The target was a type II toxin-antitoxin system RelE/ParE family toxin from Sphaerotilus.

Its sequence was: MHSIEFTREAAKALDKMPRNMRDLVMGKIEAVAGNPYAAHQNVTRLQGRPEFRLRVQDWRVIYRLLDDRVVMLVIKIGGRGQVYE

The starting minibinder was: IITLADLLRGWMKRDIKRLKKAAKKSGKMSAKQKRELNELVRELEEGDKRFKKSGKKGRKEKSSFYMKLYLKYKRVAKSIEAQ

Backbone model:
């Protein structure tokens, strides 16, 4: 299992969500971290980039896998259309 | 950089404070619920002491500890909010 880390921006986005949505998004993040290289229907690798996109309802989670530290780094969380940086 | 453990810890500390304030205003927290919240506060303090200098080696144990505690917190919070 990869350890999970967040940028301040990503943590702030989670902090602003209603608790039920926050916990749903966190559950999906934890599922990816538990088996990060498995096929996940809601995960797409961004073309030409090291990042992945996890889809949770209308939310998008941008993350990287840092294999040298066994870390899933959650970079950004936003609504549809807002998370391509 | 914020770890999962730190995020859950921060959420619990803030949310317990809010729950206690709201319950005091409404007067609708049972003795059992008060004991459960106080126990959560004690467990948070124990985790802070236990993992203060754990660093990289204790990361998975730290995450497991605060994850279990967060699940307990969610159950207690739901019971209070349902009143």
């Amino acid at each position: 299992m990869h350890s999970i880390e967040f940028t301040r921006e990503a943590a702030k986005a989670l902090d602003k969500m209603p608790r039920n949505m926050r916990d749903l998004v966190m559950g999906k993040i934890e599922a990816v971290a538990g088996n990060p290289y498995a096929a996940h229907q809601n995960v797409t690798r961004l073309q030409g980039r090291p990042e992945f996109r996890l889809r949770v309802q209308d939310w998008r989670v941008i993350y990287r896998l840092l294999d040298d530290r066994v870390v899933m780094l959650v970079i950004k969380i936003g609504g549809r259309g807002q998370v391509y940086e | 950089i914020i770890t999962l453990a730190d995020l859950l810890r921060g959420w619990m500390k803030r949310d317990i404070k809010r729950l206690k304030k709201a319950a005091k205003k409404s007067g609708k927290m049972s003795a059992k619920q008060k004991r459960e919240l106080n126990e959560l506060v004690r467990e948070l303090e124990e985790g802070d002491k236990r993992f203060k200098k754990s660093g990289k080696k204790g990361r998975k144990e730290k995450s497991s500890f605060y994850m279990k505690l967060y699940l307990k917190y969610k159950r207690v919070a739901k019971s209070i909010e349902a009143q």

Every structure and binding outcome here was computed, and nothing was measured.

The first candidate carried I2V+W11E, and predicted binding was far weaker. In the starting binder, Trp11 on helix 1 lay against the target's Leu14, Arg22 and Met26 and hydrogen-bonded to its Asp15, while Ile2 in the N-terminal loop met the target's Phe6 and Arg8. The mutant could not be placed reliably, so there were no new contacts to read. A glutamate probably suited this partly nonpolar patch poorly, although the valine may have shared the blame.

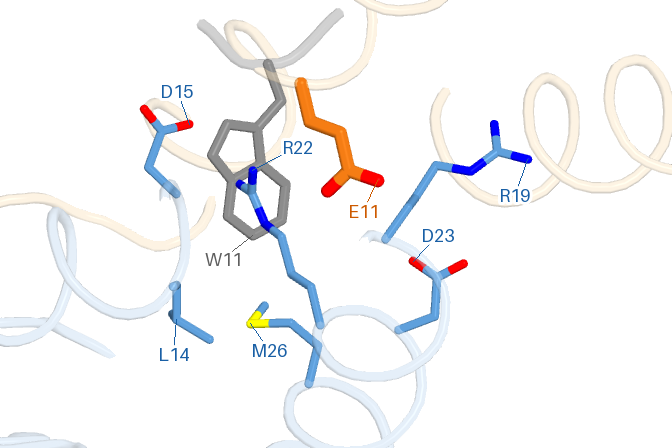
W11E is shown with the old side chain in gray, the new one in orange, and target residues including Leu14, Asp15, Arg22 and Met26 in blue. Throughout, dashed lines are the polar contacts of just the one model drawn; the text goes by what most predictions agree on, which may be fewer bonds.

Next came E39K, which left predicted affinity about the same. This position on binder helix 2 made no lasting contact with the target as either residue, which presumably explained why even a charge reversal was tolerated.

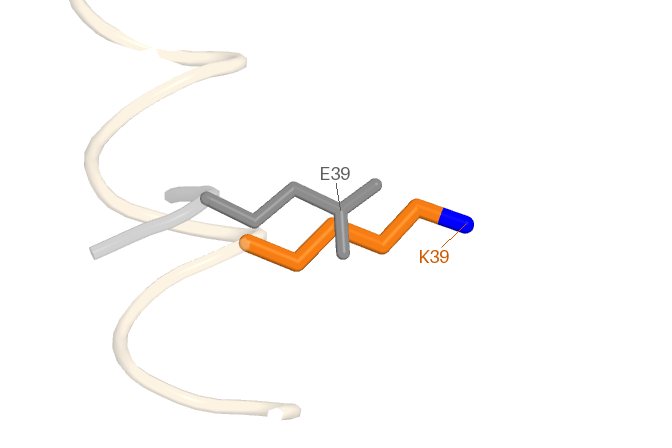
This view shows E39K, with no target residue near enough to draw.

With T3S+S26P, computed binding held steady. Threonine and serine at binder loop position 3 both just grazed the target's Ile4 and Phe6, and position 26 on helix 1 stayed out of the interface.

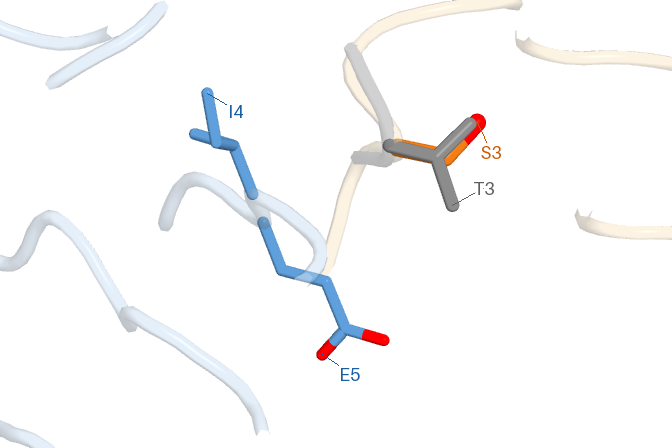
T3S appears beside the target's Ile4 and Glu5.

Y70W was expected to make little difference to affinity. Tyr70 on binder helix 3 had hydrogen-bonded to the target's Arg22 and Asp23. Tryptophan still leaned on Asp23 but made neither bond, and the bond from binder Trp11 to target Asp15 went too. Those hydrogen bonds seemed dispensable in this setting.

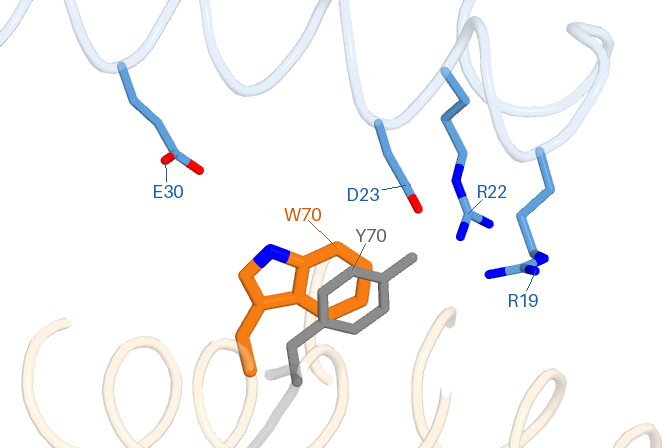
Y70W is shown with the target's Arg19, Arg22, Asp23 and Glu30.

For I2M+K74I, predicted affinity decreased. Binder Met2 kept the backbone hydrogen bond to target Phe6 but lost isoleucine's contact with target Arg8. Position 74 on helix 3 only brushed the target before and after, and binder Arg59 now sat near the like-charged target Arg69. Flexible methionine may have fitted less snugly than branched isoleucine, but neither mutation was tested alone.

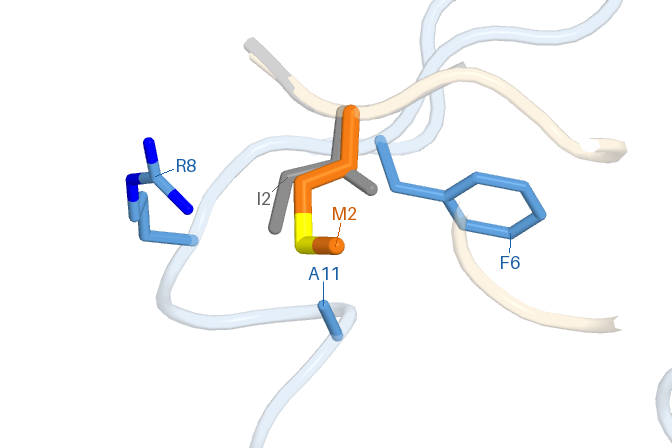
I2M is drawn with the target's Phe6, Arg8 and Ala11.

R59Q left predicted binding essentially unchanged. Arg59 on binder helix 3 had formed a salt bridge with target Glu5, and glutamine put nothing in its place. Salt bridges exposed to water often contribute little, and that may have been the case here.

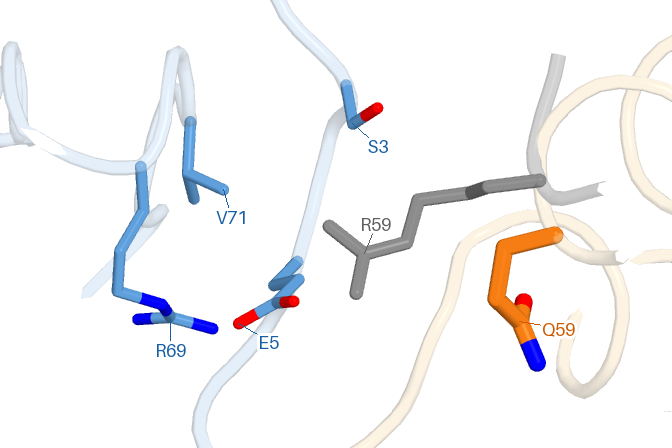
R59Q is shown with the target's Ser3, Glu5, Arg69 and Val71.

The next candidate was I2V+L4W, and computed binding went down. Binder Val2 touched target Ala11 in place of Arg8. On helix 1, Trp4 kept leucine's backbone hydrogen bond to target Ile4 and its contacts with Ile4, Phe6 and Met26. The binder's Leu8 and Tyr70 even gained contact with that methionine, so the contacts offered no clear explanation. Either the shorter valine or the bulkier tryptophan could have been responsible.

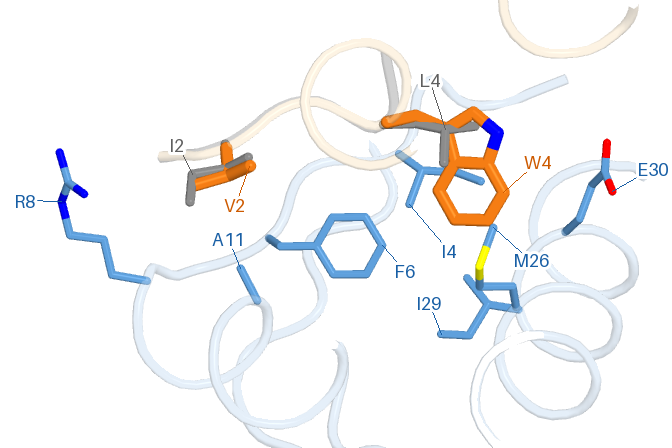
L4W and I2V appear with target residues including Ile4, Phe6, Arg8, Ala11 and Met26.

With D15A, predicted affinity stayed level. Alanine removed the salt bridge from Asp15 on binder helix 1 to target Arg22. Binder Arg14 also ceased to sit near that same arginine, so a lost attraction and a relieved repulsion may have cancelled.

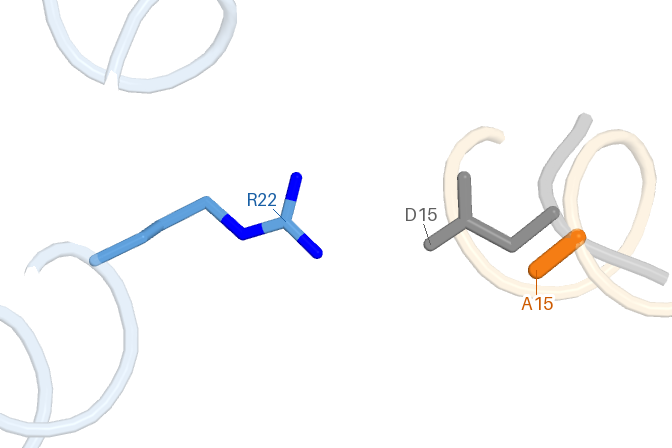
The binder's D15A is shown beside target Arg22.

W11F+K74A gave about the same computed binding as the incumbent, which was still the starting design. Binder Phe11 lay against the target's Leu14, Asp15 and Arg22, but lacked tryptophan's hydrogen bond and its reach to Met26. Ala74, like the lysine, hardly met the target. Meanwhile binder Leu7 picked up target Met26 and binder Ala77 met target Arg19, perhaps compensating for the smaller ring.

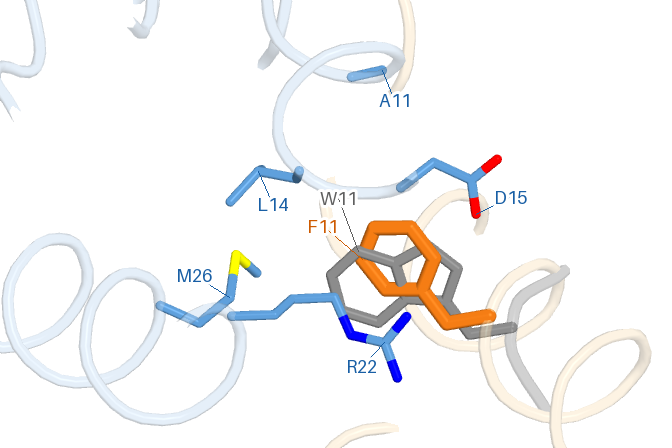
W11F is drawn among the target's Ala11, Leu14, Asp15, Arg22 and Met26.

Then came L4A+L8R, and predicted binding was stronger. On binder helix 1, Leu8 had made no consistent contact, whereas Arg8 formed a salt bridge with target Glu30. Ala4 kept only the contact with target Met26, but its neighbours did more: binder Ile2 settled against target Phe6 and Ala11, and binder Leu7 reached Met26. Binder Arg14 lost its salt bridge to target Asp15. The gain could have come from the new charge pair, from repacking around the smaller alanine, or from both. This candidate became the incumbent.

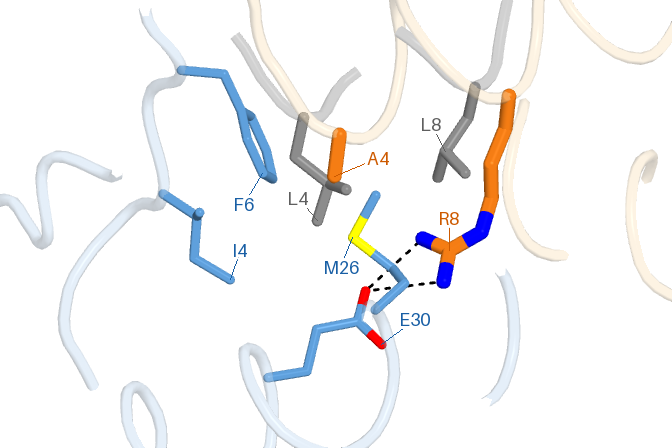
L4A and L8R are shown with the target's Ile4, Phe6, Met26 and Glu30.

On that background, R14L increased predicted affinity. Arg14 on binder helix 1 had been left close to target Arg22 with no salt bridge to offset it. Leucine made no persistent target contact, so the likely benefit was the removal of a repulsion. Binder Asp15 also switched its salt bridge from target Arg22 to Arg19, and binder Ala4 let go of target Met26. R14L was carried forward into the new incumbent.

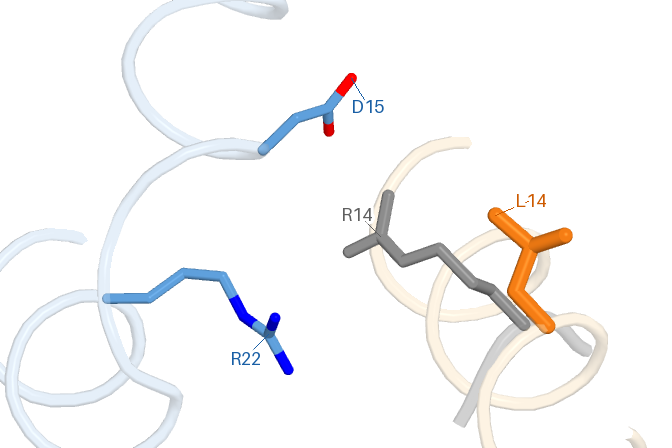
R14L appears with the target's Asp15 and Arg22.

With L71F, computed binding went down sharply. Neither residue at this position on binder helix 3 engaged the target consistently, yet binder Ile2 lost its packing against target Phe6, and binder Tyr73 came away from target Arg19. The larger ring may have disturbed how the binder's own helices fitted together, shifting the interface indirectly.

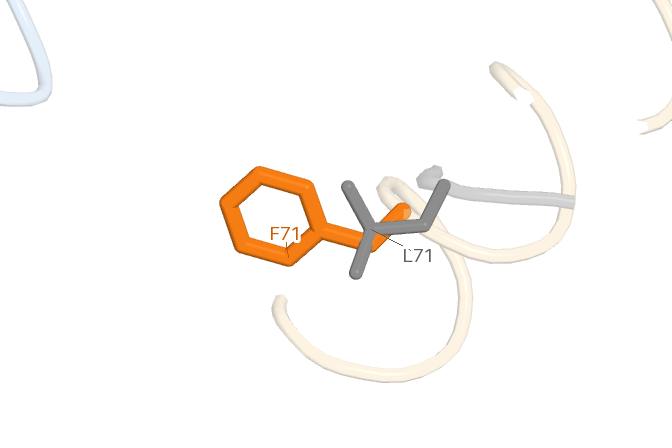
L71F is shown without target residues, since none lies close enough.

W11F, this time alone, was expected to reduce affinity greatly. As before, phenylalanine gave up the hydrogen bond to target Asp15 and the contact with Met26. Now binder Ile2 also lost its packing against target Phe6 and Ala11, and binder Lys74 lost a salt bridge to target Asp23, although binder Asp15 regained target Arg22. The same mutation had been tolerated alongside K74A in the starting design, so its cost apparently depended on the surrounding sequence.

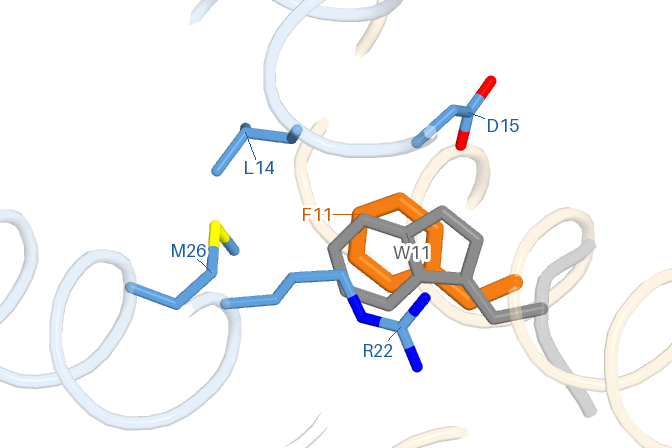
W11F is shown with the target's Leu14, Asp15, Arg22 and Met26.

I2V+E81D made predicted binding weaker. On binder helix 3, Asp81 preserved glutamate's salt bridge to target Arg19. Binder Val2 kept its backbone hydrogen bond and its contact with target Ala11, but no longer rested against the target's Phe6 and Arg8, which made it the likelier cause.

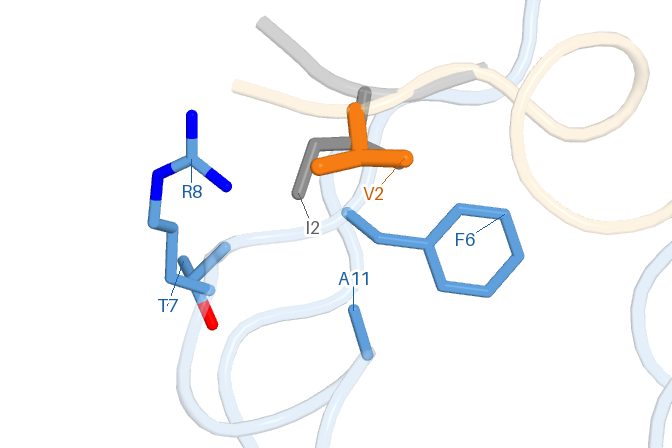
I2V is drawn with the target's Phe6, Thr7, Arg8 and Ala11.

For I2V by itself, predicted affinity decreased. The same contacts with target Phe6 and Arg8 disappeared while the backbone bond stayed. This isolated the valine: one carbon shorter than isoleucine, it seemed too small to span the patch.

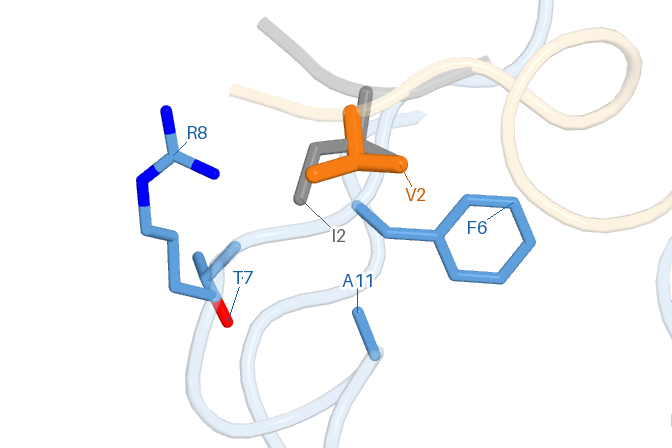
I2V appears beside target residues Phe6, Thr7, Arg8 and Ala11.

With I2V+L71F, predicted binding was much weaker. Binder Val2 showed the same losses, Phe71 remained off the interface, and binder Tyr73 again parted from target Arg19. The drop was larger than for I2V alone, in keeping with what L71F had done by itself.

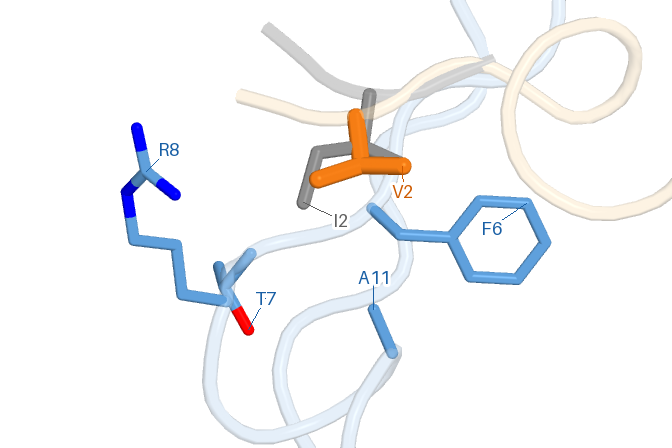
The I2V mutation of this pair is shown with the target's Phe6, Thr7, Arg8 and Ala11.

So the best design overall carried L4A+L8R+R14L. Its predicted binding was far stronger than that of the starting design, and its interface was modelled with confidence.

Its sequence was: IITAADLRRGWMKLDIKRLKKAAKKSGKMSAKQKRELNELVRELEEGDKRFKKSGKKGRKEKSSFYMKLYLKYKRVAKSIEAQ

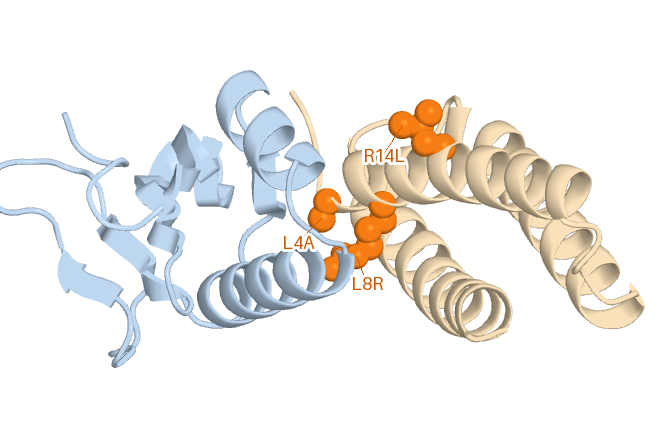
The whole final complex is shown with the target in pale blue, the binder in pale orange, and side chains that differ from the start as orange spheres.

What, then, did this target want from a binder? The predictions favored a nonpolar run of Ile2, Leu7 and Trp11 covering the target's Phe6, Ala11, Leu14 and Met26. Position 2 did best as isoleucine, which combined a backbone hydrogen bond with broad side-chain contact. Position 11 did best as tryptophan, with phenylalanine tolerated in only one setting. Nearby, the predictions favored a small residue at position 4 together with an arginine at position 8 facing target Glu30, and an uncharged leucine at position 14.

Around that core, the binder's Asp15 and Glu81 paired with target Arg19, its Tyr73 lay against the same residue, and its Tyr70 and Lys74 met target Asp23. Some polar contacts, those of binder positions 15, 59 and 70, could be given up in the starting design at little predicted cost. The things to avoid were a shorter side chain at binder position 2, a positive charge at position 14 beside target Arg22, probably an acid at position 11, and a bulky ring at position 71, even though that position lay outside the interface.